Engineer: The target is translation initiation factor IF-1 from the Parcubacteria group: MNKEENKKTGVIIEALPSLSFKVKLEEGSEVIAHLAGKLRINRIKVMPGDKVLVELSPYDNHRGRIVYRLK

The starting minibinder is: GPPYLDGYVTEIERISKDVFDVTLNSGITLTITLLSAKEVEKNVYDVTLEVPSGYEYSGALLWDIADDIMDVIEGEEGIKVEDVKLKVKFQ

Predicted complex (target, then binder):
Amino acid sequence: MNKEENKKTGVIIEALPSLSFKVKLEEGSEVIAHLAGKLRINRIKVMPGDKVLVELSPYDNHRGRIVYRLK
Amino acid sequence: GPPYLDGYVTEIERISKDVFDVTLNSGITLTITLLSAKEVEKNVYDVTLEVPSGYEYSGALLWDIADDIMDVIEGEEGIKVEDVKLKVKFQ
Repeated sequence: MNKEENKKTGVIIEALPSLSFKVKLEEGSEVIAHLAGKLRINRIKVMPGDKVLVELSPYDNHRGRIVYRLK
Repeated sequence: GPPYLDGYVTEIERISKDVFDVTLNSGITLTITLLSAKEVEKNVYDVTLEVPSGYEYSGALLWDIADDIMDVIEGEEGIKVEDVKLKVKFQ
């Protein structure tokens, strides 16, 4: 389980219910990602247009966690 | 079989040193006990959680719970967590 191989950069393209988001990864694919605890705890908000780092699930590579707001 | 539980954490509250209430996107609340968290490599933690019995948990949910618990600990105790290796026990 290499943590760095599961992290991808992308841009949020749509906000969904329950702190989830559609993210277009820089490789071109789209995933559904929810806001990770680190961001919630620090009250960091994200919105469409934000560049983010997504940690993909080791169990399902179509879902992930938003772990950083870039820039 | 027992009901299948999937989802992700939308809220987490540390109610004592090792006990966390997590709320899922479904609204279900679970009380999770951190049995151990040991650094086994730089910023890599072996984590053992005790979770309520009576559910069959998706792996993605268990990973999300563990990551969120360790995010709380990282922020409150000033450690750095880059990876979690998870073991689960049932109440």

Analyst: All structures and effects on binding here are computed, so they are presumably reasonable guesses rather than measurements.

Engineer: The first candidate is Ile12Tyr, on the binder's first strand, where isoleucine only grazes target Arg40. What happens?

Analyst: Predicted affinity falls, and no reliable bound arrangement emerges. The ring may be too bulky for this spot. The starting design stays.

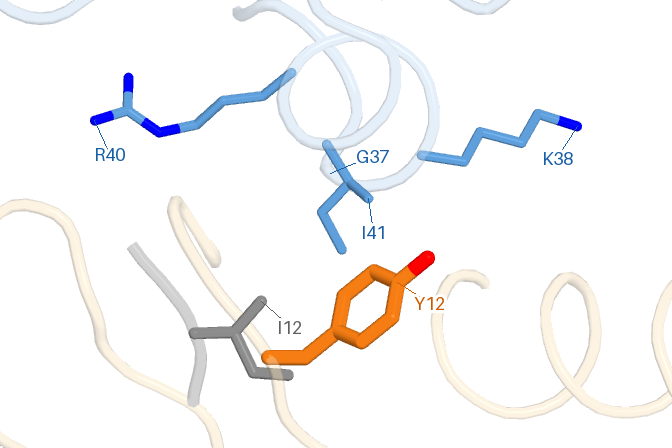
Ile12Tyr near target Arg40 and Ile41, with the old side chain gray, the new one orange and target residues blue. Here and below, any dashes link polar atoms that lie close in one sampled model; the discussion ignores those that don't recur across predictions.

Engineer: What about Tyr8Asn with Asp64Tyr? Loop residue Tyr8 hydrogen-bonds to the target's Ser18 backbone and rests against its His34. Asp64, on the first helix, bonds to target His34 and Arg65.

Analyst: The modelled interface deteriorates badly, leaving the binder's placement uncertain. Losing either the aromatic packing or the acid's bonds could be responsible.

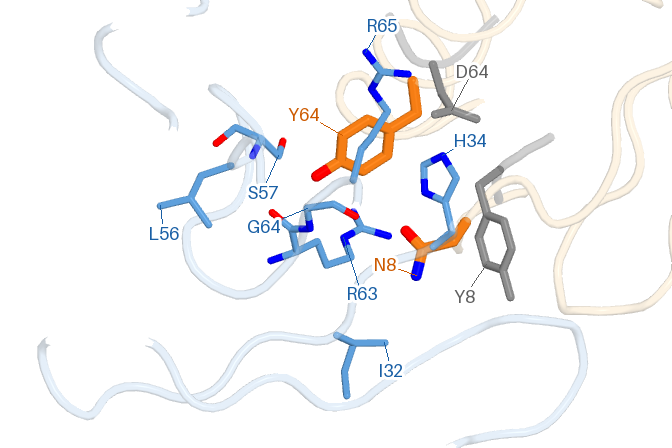
Tyr8Asn and Asp64Tyr, with target His34, Arg63 and Arg65.

Engineer: And Ser36Lys, on the third strand, where serine has no lasting contact with the target?

Analyst: Computed binding holds level. Lysine finds no partner either, which is probably why.

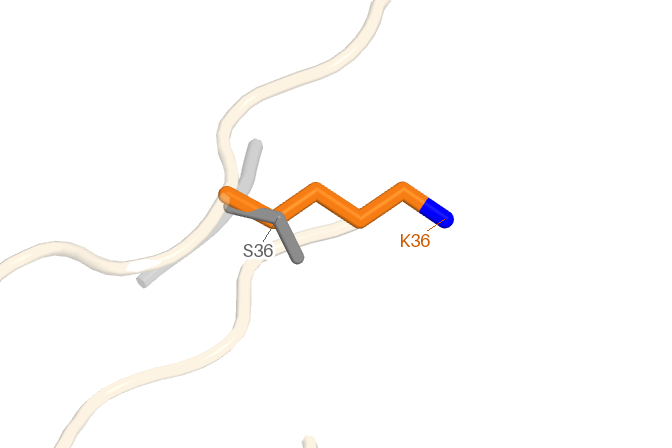
Ser36Lys, with no target residue close enough to show.

Engineer: Thr10, on the first strand, makes a backbone hydrogen bond to target Arg40. What does Thr10Glu do?

Analyst: Predicted affinity falls sharply, and the complex can't be placed reliably. An acid near arginine sounds attractive, and the contacts don't explain the loss.

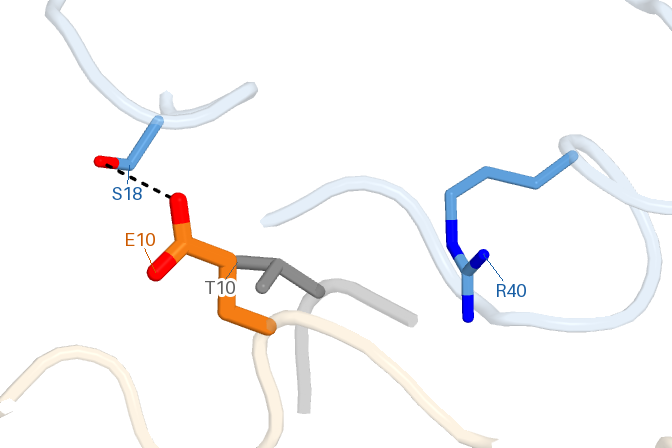
Thr10Glu beside target Ser18 and Arg40.

Engineer: How does Glu74Arg fare? This helix glutamate forms a salt bridge with target Lys38.

Analyst: The modelled interaction gets weaker. Arginine puts a positive charge beside that lysine, presumably turning attraction into repulsion.

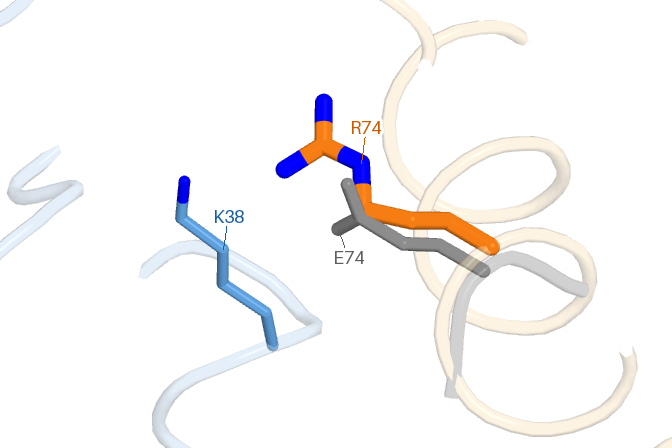
Glu74Arg beside target Lys38.

Engineer: On the same helix, Ala60 leans against target Tyr59. What comes of Ala60Thr?

Analyst: The modelled interface improves greatly, making this the best design so far. Threonine hydrogen-bonds to target Ser57 and nestles against it and target Arg63. Binder Trp63 gives up its hydrogen bond to target Tyr59 but now lies against target Glu55, Leu56 and Ser57. A small, neutral, polar side chain seems to seat this part of the helix better.

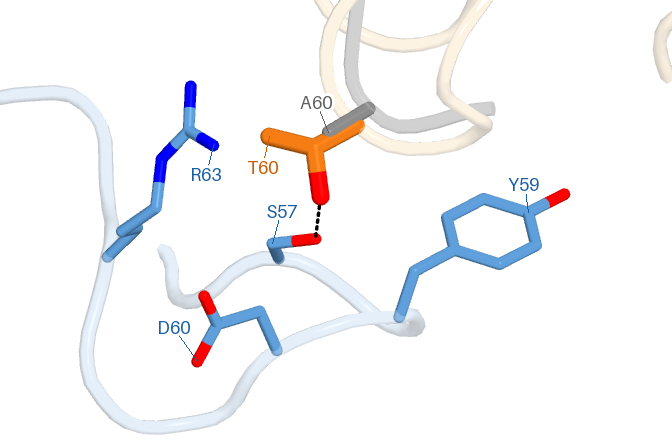
Ala60Thr among target Ser57, Tyr59 and Arg63.

Engineer: Building on that, what about Thr10Val with Thr60Asp? Thr10 has its backbone bond to target Arg40, and Thr60 meets target Ser57 and Arg63.

Analyst: Computed binding goes down, so both threonines stay. Val10 keeps the backbone bond. The new aspartate still bonds to target Ser57 and adds a salt bridge with target Arg63, but binder Gly7 loses its backbone bond to that arginine. The charge may disturb this junction, though this candidate can't separate the changes.

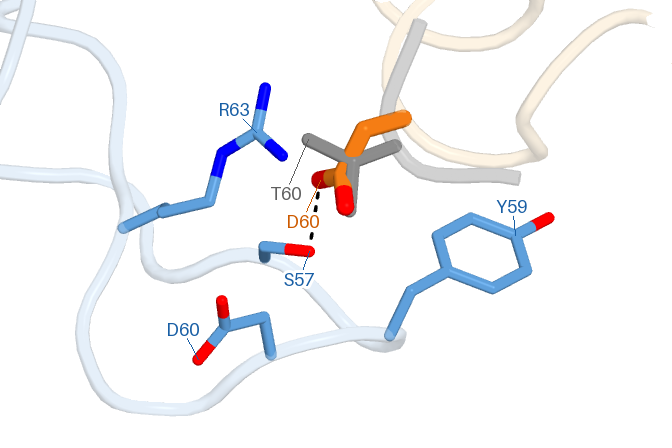
Thr60Asp among target Ser57, Tyr59, Asp60 and Arg63.

Engineer: What does Gly75Val do at a helix position with no stable target contact?

Analyst: Predicted affinity rises, and the change is kept. Valine sits against target Ile41, and binder Asp71 gains a hydrogen bond to the target's Gly37 backbone. The likely benefit is covering a nonpolar surface that glycine can't reach.

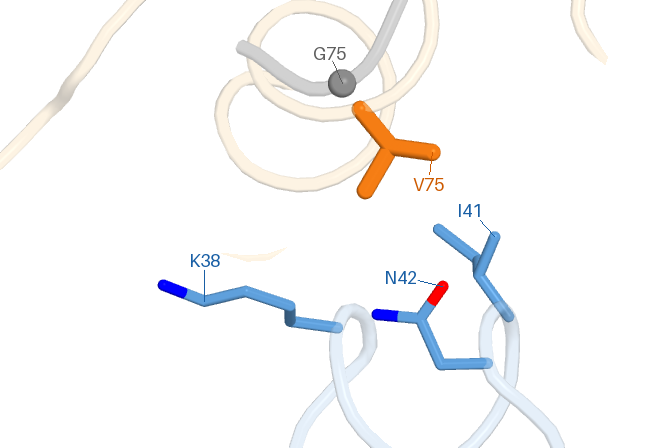
Gly75Val near target Lys38, Ile41 and Asn42.

Engineer: And Gly59Ser with Glu74Asp, both on that helix? Gly59 brushes target Tyr59, while Glu74 pairs with target Lys38.

Analyst: The modelled interaction is about as strong as before, so neither is adopted. Serine rests on the tyrosine, and aspartate preserves the salt bridge, suggesting that charge matters more than length at position 74.

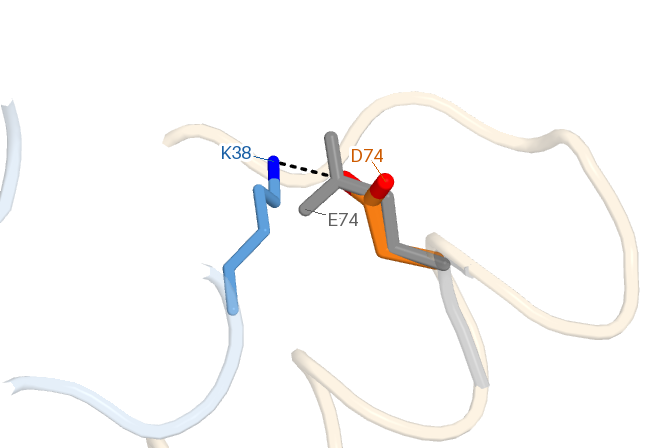
Glu74Asp beside target Lys38.

Engineer: How about Asp6Glu with Asp68Leu? Loop residue Asp6 pairs with target Arg63. On the helix, Asp68 bridges target Arg40 and Arg65 and bonds to the target's Gly37 backbone.

Analyst: Computed binding goes down steeply, with no dependable complex. Leucine can make none of those polar bonds, so it is the likelier cause, although the longer acid at position 6 may contribute.

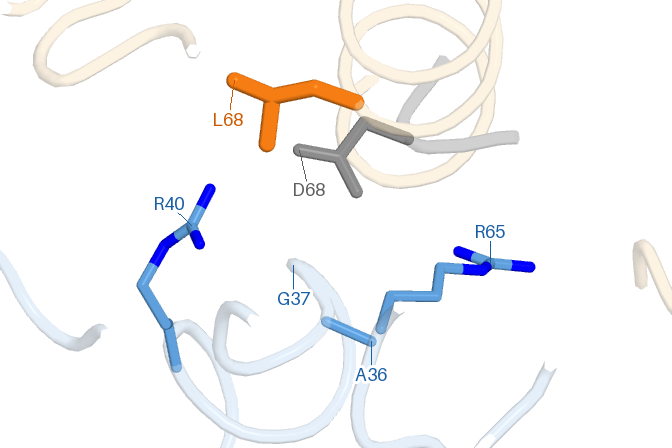
Asp68Leu among target Gly37, Arg40 and Arg65.

Engineer: What follows from Ile12Ala with Asp67Thr? Ile12 skims target Arg40. Helix residue Asp67 forms a salt bridge with target Arg65 but also lies near target Glu55.

Analyst: The modelled interaction gets stronger, and both changes join the best design so far. Thr67 hydrogen-bonds to target Arg65 and lies against it, while Ala12 still only skims target Arg40. Relief of repulsion from target Glu55 is plausible, but neither change is isolated. There are apparent costs too: binder Val9 loses its backbone bond to target Arg40, and binder Asp83 now sits near that same glutamate.

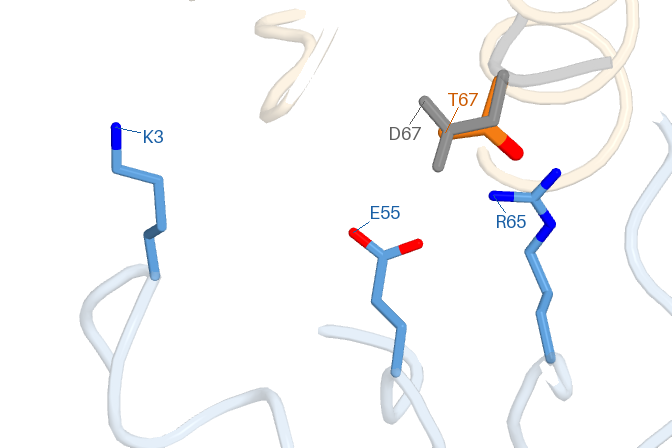
Asp67Thr with target Lys3, Glu55 and Arg65.

Engineer: What of Tyr8Phe with Gly59Asp? Tyr8 now bonds to the backbone of target Pro17 and Ser18 and touches target His34. Gly59 hardly reaches target Tyr59.

Analyst: Predicted affinity is essentially unchanged, and neither is kept. Phe8 lies against target Ser18, Ser20 and His34, and Asp59 against target Tyr59. The added packing may offset the lost hydroxyl bonds.

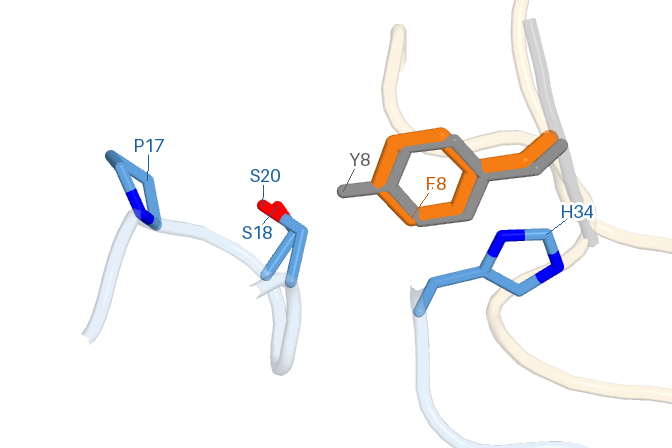
Tyr8Phe among target Pro17, Ser18, Ser20 and His34.

Engineer: And Asp71Val with Glu82Tyr? Helix residue Asp71 bonds to the backbone of target Gly37 and Lys38 and pairs with target Arg65. Loop residue Glu82 makes a backbone bond to target Lys7.

Analyst: The modelled interface deteriorates severely, and the binder's position becomes doubtful. Valine can't replace the aspartate's polar network, which probably matters most, though a role for Tyr82 can't be excluded.

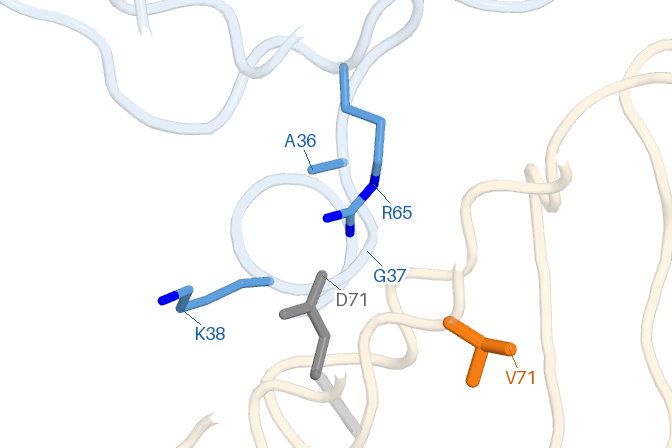
Asp71Val laid onto the earlier design's pose, with target Gly37, Lys38 and Arg65.

Engineer: How does Ile15Lys turn out? This first-strand isoleucine has no persistent target contact.

Analyst: Computed binding stays about where it is, presumably because lysine doesn't engage the target either. Isoleucine remains.

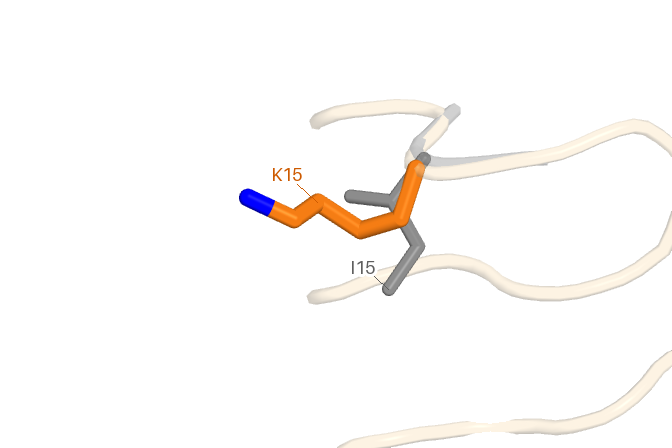
Ile15Lys, with no target residue near enough to draw.

Engineer: What about Glu11Gly with Glu74Met? Glu11, on the first strand, grazes target Arg40, and Glu74 has its bridge to target Lys38.

Analyst: Predicted affinity falls, so both are dropped. Methionine makes no lasting contact, although binder Val75 now touches target Lys38. The missing salt bridge fits the other results at position 74, but glycine might also loosen the strand.

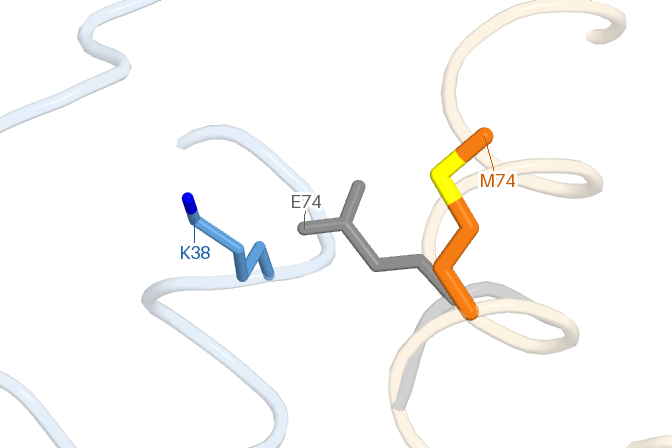
Glu74Met beside target Lys38.

Engineer: Val44, on the fourth strand, just reaches target Lys3. What does Val44Met do?

Analyst: The modelled interface is much the same, and valine stays. Methionine's contact is equally faint, so this position probably contributes little.

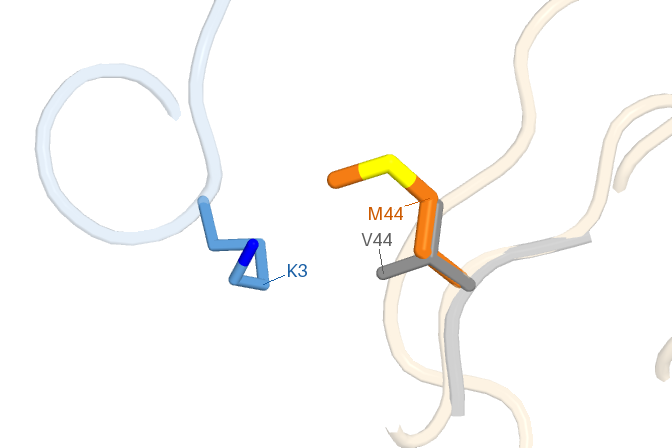
Val44Met near target Lys3.

Engineer: And Thr10Val alone, at the backbone bond to target Arg40?

Analyst: Predicted affinity holds steady, so threonine stays. The bond survives, as it needs no side-chain hydroxyl. This points to Thr60Asp as the cause of the earlier pair's decline. Valine resembles threonine in shape, perhaps explaining why it is tolerated where glutamate isn't.

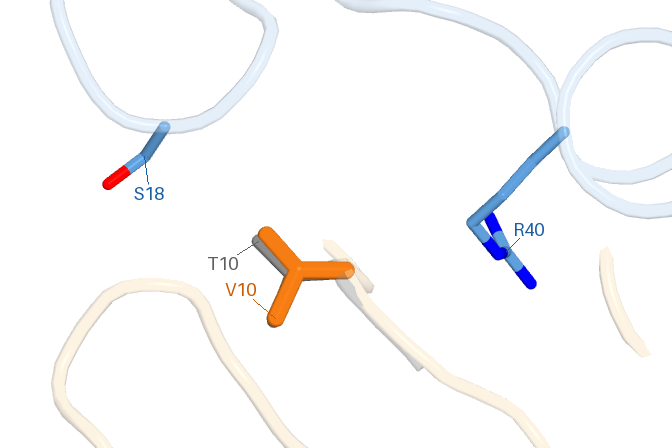
Thr10Val beside target Ser18 and Arg40.

Engineer: What happens with Glu11Trp and Val44Thr? These strand residues lightly touch target Arg40 and Lys3, respectively.

Analyst: Computed binding scarcely moves, and neither is adopted. Tryptophan only brushes the arginine, and threonine has no regular partner. Both positions appear peripheral.

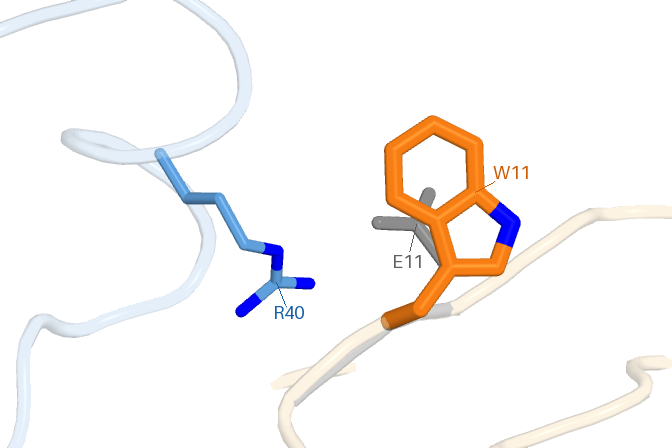
Glu11Trp near target Arg40.

Engineer: Which design is best overall?

Analyst: The one carrying Ile12Ala, Ala60Thr, Asp67Thr and Gly75Val, with a confidently modelled interface and predicted affinity far above the start: GPPYLDGYVTEAERISKDVFDVTLNSGITLTITLLSAKEVEKNVYDVTLEVPSGYEYSGTLLWDIATDIMDVIEVEEGIKVEDVKLKVKFQ

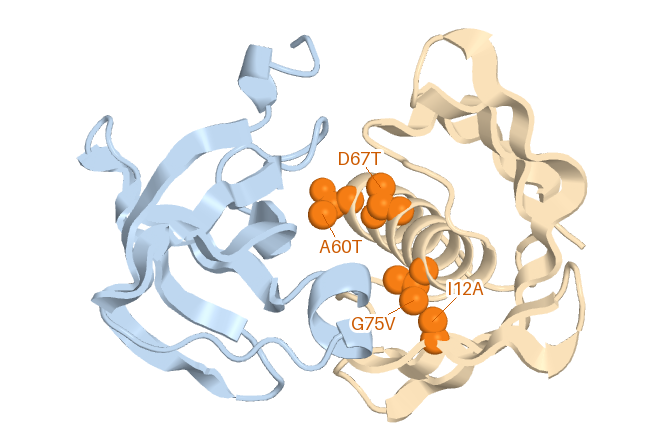
The whole final complex, with the target pale blue, the binder pale orange and side chains that differ from the start as orange spheres.

Engineer: What does this target want from a binder?

Analyst: The predictions favor a helix with acids at binder positions 64, 68 and 71, facing target His34, Arg40, Arg65 and the backbone around Gly37. Position 74 takes either acid to meet target Lys38. Acid isn't favored everywhere, though: neutral threonine appears to suit position 60, by target Ser57, and position 67, near target Glu55. Binder Trp63 supplies broad aromatic packing along target Glu55 to Tyr59, while Val72 and Val75 on the binder cover target Ile41.

Beside the helix, the favored binder holds target Arg63 through its own Asp6 and Gly7, sets an aromatic ring at position 8 against target His34, and keeps threonine or valine at position 10. The predictions argue against glutamate at 10, tyrosine at 12 and a positive charge at 74. From paired changes only, they also discourage aspartate at 60 and replacing the acids at 64, 68 or 71 with hydrophobic side chains.